User: The target is a YCII-related domain-containing protein from a Chloroflexota bacterium.

Target sequence: MQKYLVLYYATESTMQAMMNSTPEDMQAVMGAWKAWADRCGDALVEMSPLSPGGRMTASGSSMNEMGVVTYSVLQAEDLESAQALLADHPHLGSAGCGIEVYGTMSLPWQ

Starting minibinder: DEREAIAAFRERLRRIIARLRAQGGSPEEATRELSEAFRKYVEKYGPTFSREAQYILFQILLAAIMSFFLDN

In silico complex, binder last:
Amino acid sequence: MQKYLVLYYATESTMQAMMNSTPEDMQAVMGAWKAWADRCGDALVEMSPLSPGGRMTASGSSMNEMGVVTYSVLQAEDLESAQALLADHPHLGSAGCGIEVYGTMSLPWQ
Amino acid sequence: DEREAIAAFRERLRRIIARLRAQGGSPEEATRELSEAFRKYVEKYGPTFSREAQYILFQILLAAIMSFFLDN
């Protein structure tokens, strides 16, 4: 079992559409995320929406542009298995939204 | 300025959340009340906000709503 970092992206156009959605549409989306989380059970280690981010470079700090809106951590045997847990995730049903999945590597002292 | 307006909105939602949790509010009730607070806030201040600030306000709204679904 290995931990997988999952990043949920939304495009500007998707965010604008969501801002104009009804409370009922938002309830349906949030309910679908909860149902997905329940199906994952213990394979879902944690999940949280993200605060607005920042970007730092050698030239200074700035607000992050739009992009990542939520993260989760999954436990899975390999990348294919992690992606299988995400196959019917509600986030993939939105045009322009996407999911990126990265495996973590064990540190030498772990 | 926008930073202060964002902080004020976050505090407004935090107060709504505290009240709803104390009353045993449902995720559906929370979605309606938090969405209404967002719409009123954007209606009052939105024309003066940058695109980035508007998205930050919406991310705050989504996080507040998700907390009710995950906790209730």
């Amino acid at each position: 079992m290995q931990k997988y970092l999952v990043l949920y992206y939304a495009t500007e156009s998707t965010m604008q559409a969501m801002m104009n959605s009804t409370p009922e549409d938002m309830q349906a989306v949030m309910g679908a995320w909860k149902a997905w989380a329940d199906r994952c059970g213990d394979a879902l280690v944690e999940m949280s929406p993200l605060s607005p981010g920042g970007r730092m470079t050698a030239s200074g700090s700035s607000m992050n542009e739009m992009g990542v809106v939520t993260y989760s951590v999954l436990q899975a045997e390999d990348l294919e298995s992690a992606q299988a847990l995400l196959a019917d995730h509600p986030h993939l049903g939105s045009a322009g939204c996407g999911i990126e999945v990265y495996g973590t590597m064990s540190l030498p002292w772990q | 300025d926008e930073r202060e307006a964002i902080a004020a909105f976050r505090e407004r939602l935090r107060r709504i959340i505290a009240r709803l949790r104390a009353q045993g509010g449902s995720p559906e009730e929370a979605t309606r009340e938090l969405s209404e607070a967002f719409r009123k806030y954007v209606e009052k201040y939105g024309p003066t906000f940058s695109r980035e600030a508007q998205y930050i306000l919406f991310q705050i709204l989504l996080a507040a709503i998700m907390s009710f679904f995950l906790d209730n």

All structures and binding changes here are predictions, not measurements.

The first trial makes binder edits R51->K, L62->I and A63->Y. On the target, R51 forms a salt bridge with E12, L62 touches M18 and M30, and A63 meets P49. What is the predicted effect on binding?

Expert: Predicted binding is essentially unaltered. K51 keeps the salt bridge, as another positive side chain can. I62 shifts to target M26 and P49, and Y63 stays on P49. The parent sequence, meaning the best design so far, is unchanged.

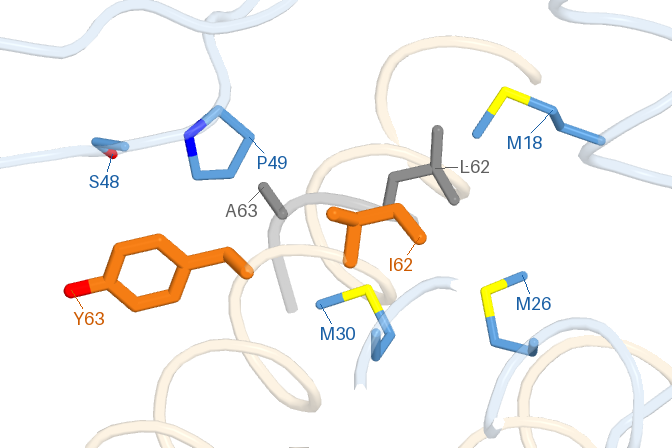
L62->I and A63->Y with target M18, M26, M30 and P49 (old side chains gray, new ones orange, target blue). These views use one predicted model apiece and draw its polar contacts as dashes; the text goes by what most predictions agree on, which may be fewer bonds.

User: Next are T31->S, R51->P and Y55->V. Binder T31 touches target P23 and Q27, and R51 pairs with E12. Y55 hydrogen-bonds to target E12 and Q16 and contacts M15, M19 and M66. Is a gain expected?

Expert: No, the prediction is neutral, so the parent sequence stays. S31 keeps target Q27, P51 loses the salt bridge, and V55 rests against E12, M15 and Q16 without hydrogen bonds. Those polar links seem dispensable, though a new bond from binder Q59 to the target's V68 backbone may compensate.

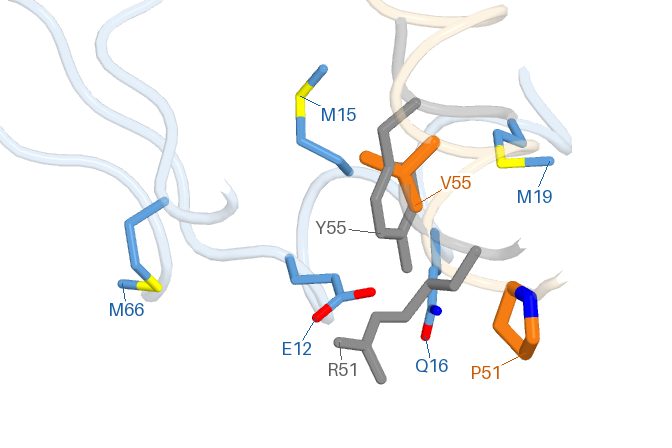
Y55->V and R51->P with target E12, M15 and Q16.

User: Binder F38 grazes target M19, while I56 contacts P52 and M63. True or false: F38->M with I56->Y weakens predicted binding.

Expert: False; it is predicted to bind about as well. M38 finds no lasting partner, and Y56 lies against target S51 and P52. The larger ring apparently fits without adding much. Neither edit is kept.

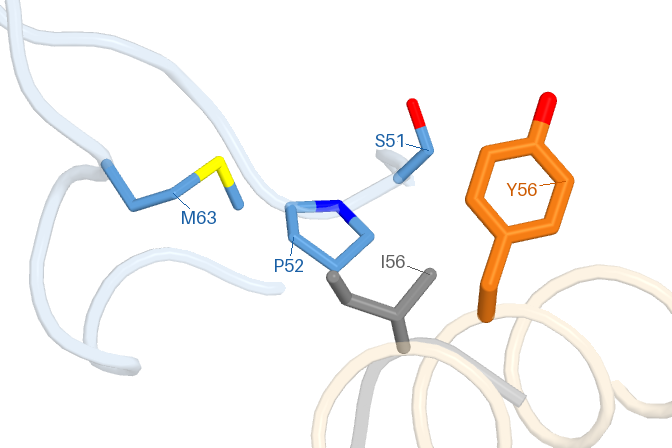
I56->Y with target S51, P52 and M63.

User: Characterise T31->N, I65->P and M66->G. Binder T31 meets target P23 and Q27, I65 brushes M26 and M30, and M66 sits against M30, W33 and P49.

Expert: Predicted binding suffers badly, and no reliable bound arrangement emerges. Proline and glycine both destabilise helices, so together they may disrupt the binder's third helix, while G66 also removes a hydrophobic side chain. The edits are dropped.

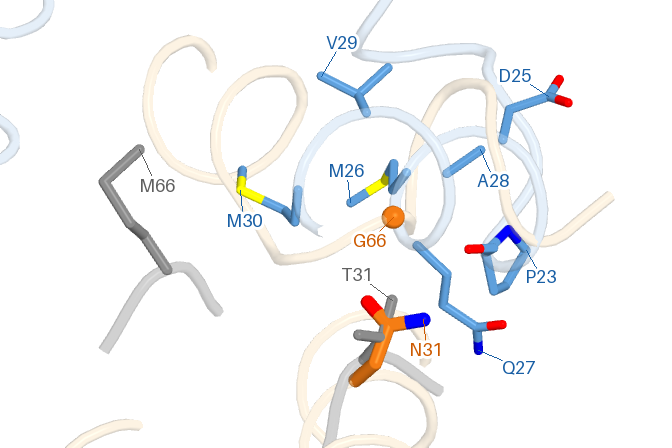
M66->G and T31->N overlaid on the parent's pose, with target P23, Q27 and M30.

User: Should F58->G, Q59->M and L61->V be considered a gain? Binder F58 contacts target M15, M18 and M19. Q59 lightly touches M15, P52, V68 and V69, and L61 grazes M26.

Expert: No, predicted binding falls sharply, leaving the binder's placement uncertain. Methionine's flexible, sulfur-containing side chain suits aromatic rings, so removing F58 from that cluster plausibly hurts, though the other edits may contribute. The parent sequence stands.

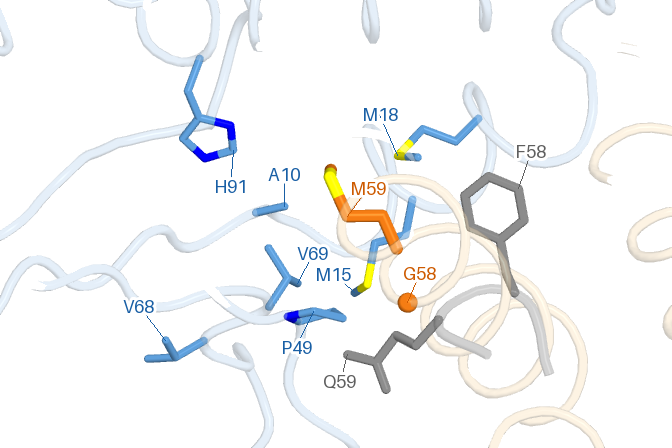
Q59->M and F58->G with target M15, M18, V68 and V69.

User: Binder E28 touches target Q27, R32 forms a salt bridge with E24, and L62 contacts M18 and M30. True or false: E28->A, R32->Q and L62->F reduce predicted binding.

Expert: False; the prediction is better, and this becomes the parent sequence. F62 lies against target M26, M30 and P49, Q32 trades the salt bridge for contact with P23, and A28 only skims Q27. Binder Q59 also gains a hydrogen bond to the target's V69 backbone. The ring may fill the hydrophobic surface better, but its contribution is not isolated.

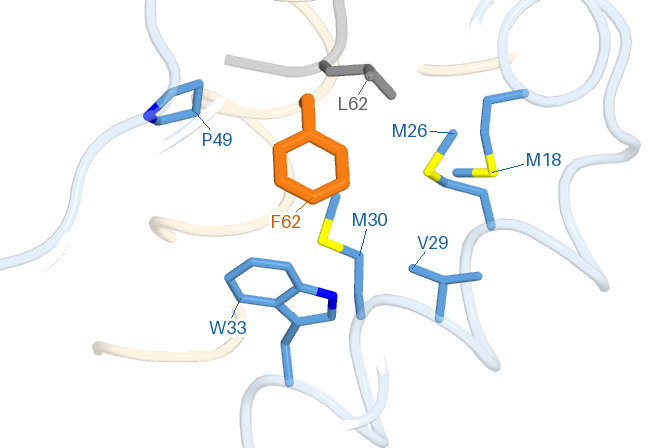
L62->F with target M26, M30, W33 and P49.

User: What do F58->L and M66->I do? Binder F58 now touches target M15, M18, M19 and M26, and binder M66 meets W33 and P49.

Expert: Predicted binding suffers greatly, with no dependable pose, so both are discarded. Hydrophobicity alone seems insufficient: leucine lacks the flat ring, and branched isoleucine lacks methionine's reach and flexibility. Either could be responsible.

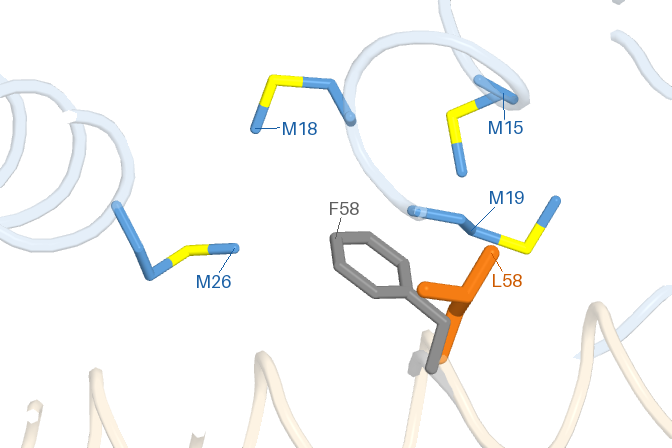
F58->L overlaid on the parent's pose, with target M15, M18, M19 and M26.

User: Binder Q32 touches target P23, and Q59 hydrogen-bonds to the backbone of L50 and V69. Do Q32->E and Q59->E gain binding?

Expert: No, they are predicted to lose binding and are rejected. E32 keeps P23 but puts a negative charge near target E24. E59 loses the backbone bonds, probably because glutamate cannot donate a hydrogen bond as glutamine's amide can.

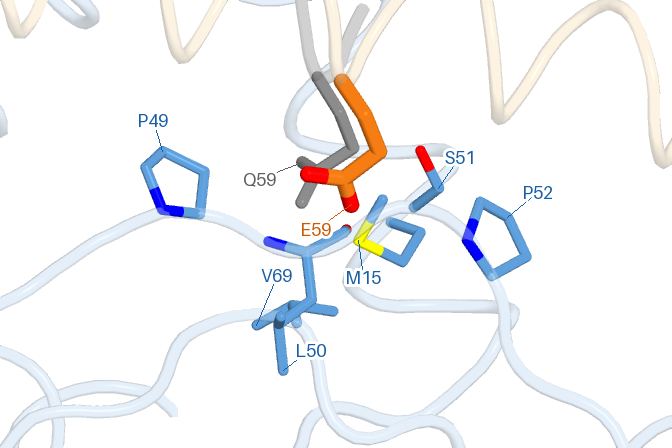
Q59->E with target L50, S51, P52 and V69.

User: True or false: F58->Y with F62->R lowers predicted binding. Binder F58 occupies the target's methionine cluster, and F62 contacts M26, M30 and P49.

Expert: False; predicted binding is about equal, and the parent sequence remains. Y58 preserves the ring's contacts and hydrogen-bonds to the target's M18 backbone. R62 keeps M30 and bonds to T70 and the V69 backbone. These polar links may offset the lost packing.

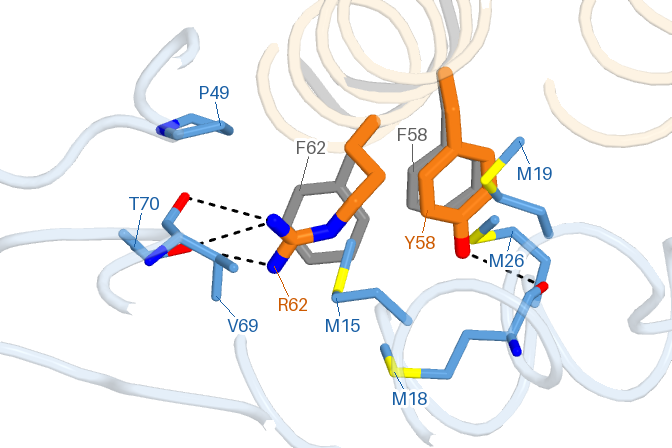
F58->Y and F62->R with target M18, M26, V69 and T70.

User: How does binding respond to F58->I and Q59->Y? Binder F58 touches target M15, M18, M19 and M26, while Q59 bonds to the L50 and V69 backbone.

Expert: It is predicted to deteriorate severely, so neither carries forward. I58 retains target M15 and M19 but loses M18 and M26. Y59 touches M15, S51, P52 and V69 without the backbone bonds. Its bulk apparently cannot make up for the missing ring and amide.

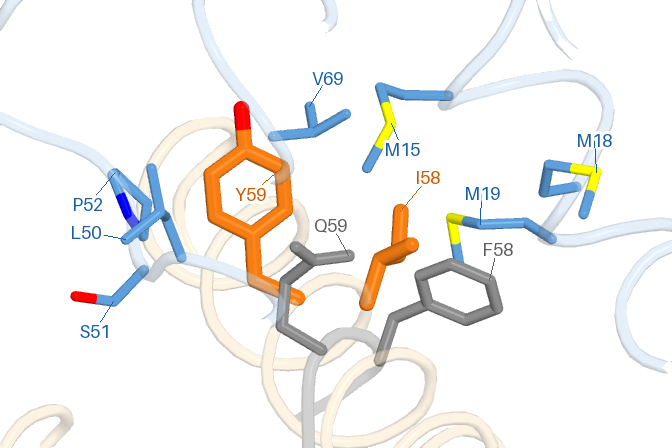
Q59->Y and F58->I with target M15, M19, L50 and V69.

User: Binder S35 touches target P23, and Q59 holds the L50 and V69 backbone. Is S35->R with Q59->A a gain-of-binding variant?

Expert: No, the predicted loss is large, and the parent sequence stays. R35 bonds to the backbone of target M19 and S21 and touches P23 and M26. A59 merely meets S51, and binder F62 loses target M26. With F58 intact here, losing the glutamine looks costly, although R35 is not tested separately.

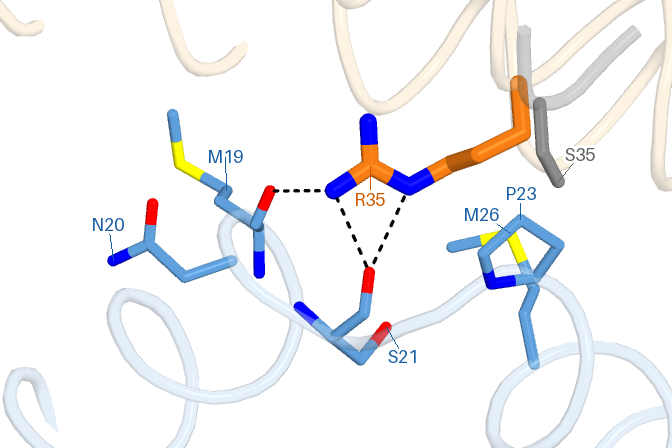
S35->R with target M19, S21, P23 and M26.

User: True or false: S35->H and I65->L weaken predicted binding. Binder S35 meets target P23, and I65 now contacts M26 and M30.

Expert: False; binding is predicted to improve, and both join the parent sequence. H35 bonds to the target's S21 backbone and rests against T22 and P23. L65 keeps M30, while binder L70 moves from target M47 to K34. Histidine may suit this loop by combining a ring with hydrogen bonding, and leucine favours helices more than isoleucine does. Either might help.

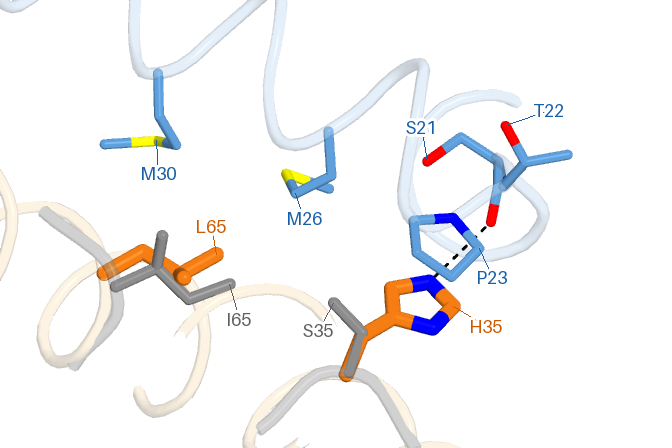
S35->H and I65->L with target S21, T22, P23 and M30.

User: Characterise I56->T with L65->F. Binder I56 touches target P52, and L65 touches M30.

Expert: The prediction is unfavourable, so both are dropped. T56 hardly reaches target P52. F65 adds M26, but binder T31 loses that residue and binder F69 loses target G31. Threonine may offer too little hydrophobic surface, or the new ring may displace its neighbours.

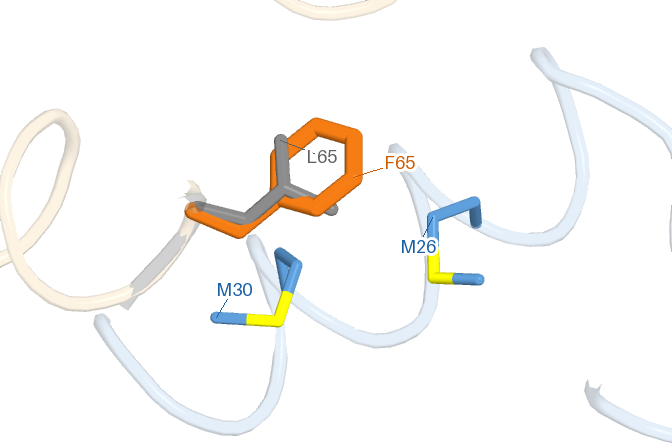
L65->F with target M26 and M30.

User: Binder Q59 bonds to the target's L50 and V69 backbone, and F69 covers M30, G31 and K34. Should Q59->R with F69->L count as a gain?

Expert: No, predicted binding drops steeply, and the parent sequence holds. R59 touches target P52 and V69 but bonds to the V68 backbone instead. L69 keeps only M30, and binder E52 comes near the like-charged target E65. Arginine may be too long to copy glutamine's geometry, while leucine covers less than the ring.

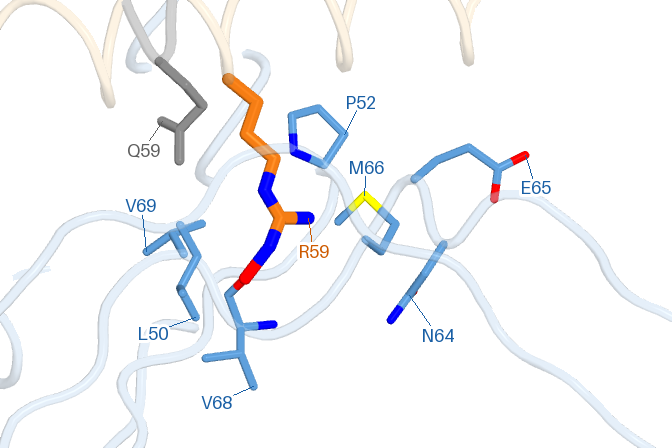
Q59->R with target L50, P52, V68 and V69.

User: Binder T31 contacts target P23, M26 and Q27, and E52 touches M63. True or false: T31->A with E52->R reduces predicted binding.

Expert: False; it is predicted to bind better and becomes the parent sequence. A31 keeps target Q27. R52 bonds to the backbone of target P52 and G53 and lies against P52 and M63. Binder Y55 also gains a bond to target E12. Arginine can donate to backbone carbonyls where glutamate cannot, a plausible benefit, though helix-friendly alanine may share the credit.

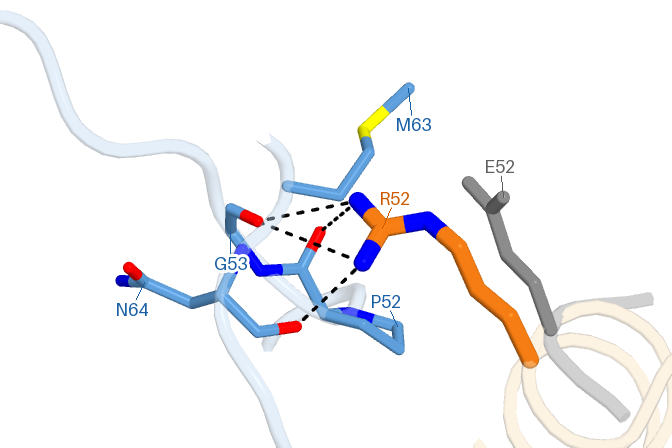
E52->R with target P52, G53 and M63.

User: What follows from Y55->L and F58->A? Binder Y55 bonds to target E12 and Q16 and touches M15, M19 and M66. F58 sits among M15, M18, M19 and M26.

Expert: Predicted binding suffers, and neither is kept. L55 touches target P52 and M66 without hydrogen bonds, and A58 retains only M19. Since the trial with valine at binder position 55 is neutral, losing F58 is the likelier cause. The contacts do not explain why this loss is milder than those involving leucine or isoleucine at 58.

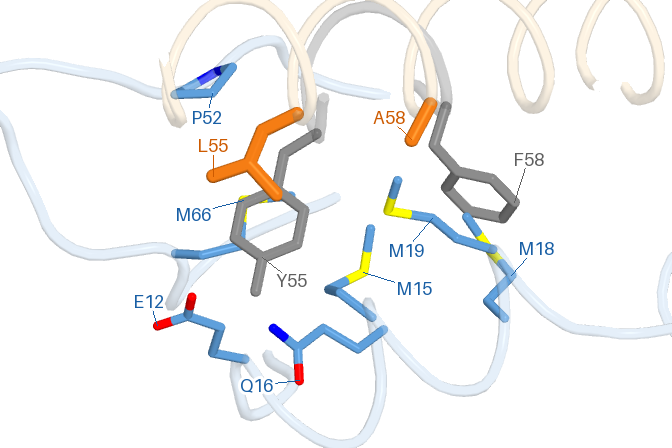
Y55->L and F58->A with target E12, M15, Q16 and M19.

User: Which design is best overall, and what does this target want?

Expert: The best carries E28->A, T31->A, R32->Q, S35->H, E52->R, L62->F and I65->L. It is predicted to bind far better than the start, with a confidently modelled interface.

Final sequence: DEREAIAAFRERLRRIIARLRAQGGSPAEAAQELHEAFRKYVEKYGPTFSRRAQYILFQILFAALMSFFLDN

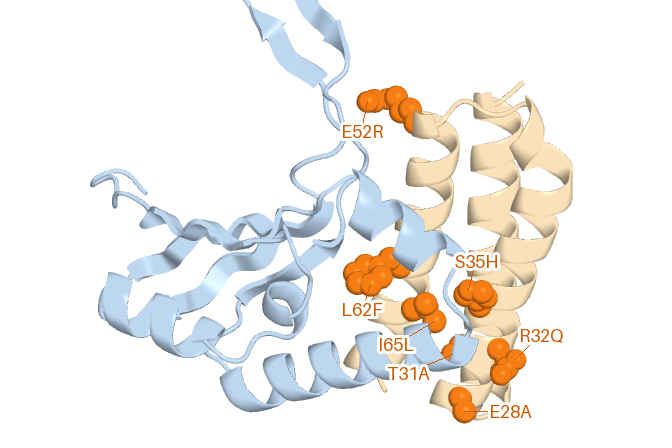
The whole final complex, with the target pale blue, the binder pale orange and side chains changed from the start as orange spheres.

The predictions favour a hydrophobic helix face against the target's methionine-rich surface. Binder position 58 prefers phenylalanine or tyrosine among target M15, M18, M19 and M26. Binder F62, L65, M66 and F69 extend the packing across target M26, M30, W33 and P49, although position 62 accepts other side chains. Binder I56 covers target P52.

They also favour hydrogen bonds to the target's backbone: from binder Q59 to L50 and V69, H35 to S21, and R52 to P52 and G53. The starting salt bridges to target E12 and E24 appear less important.

The predictions argue against removing the binder's ring at 58 or replacing Q59 or M66. They also discourage proline or glycine within the hydrophobic face, and acidic side chains near target E24 or E65. Because every trial combines edits, these preferences remain inferences.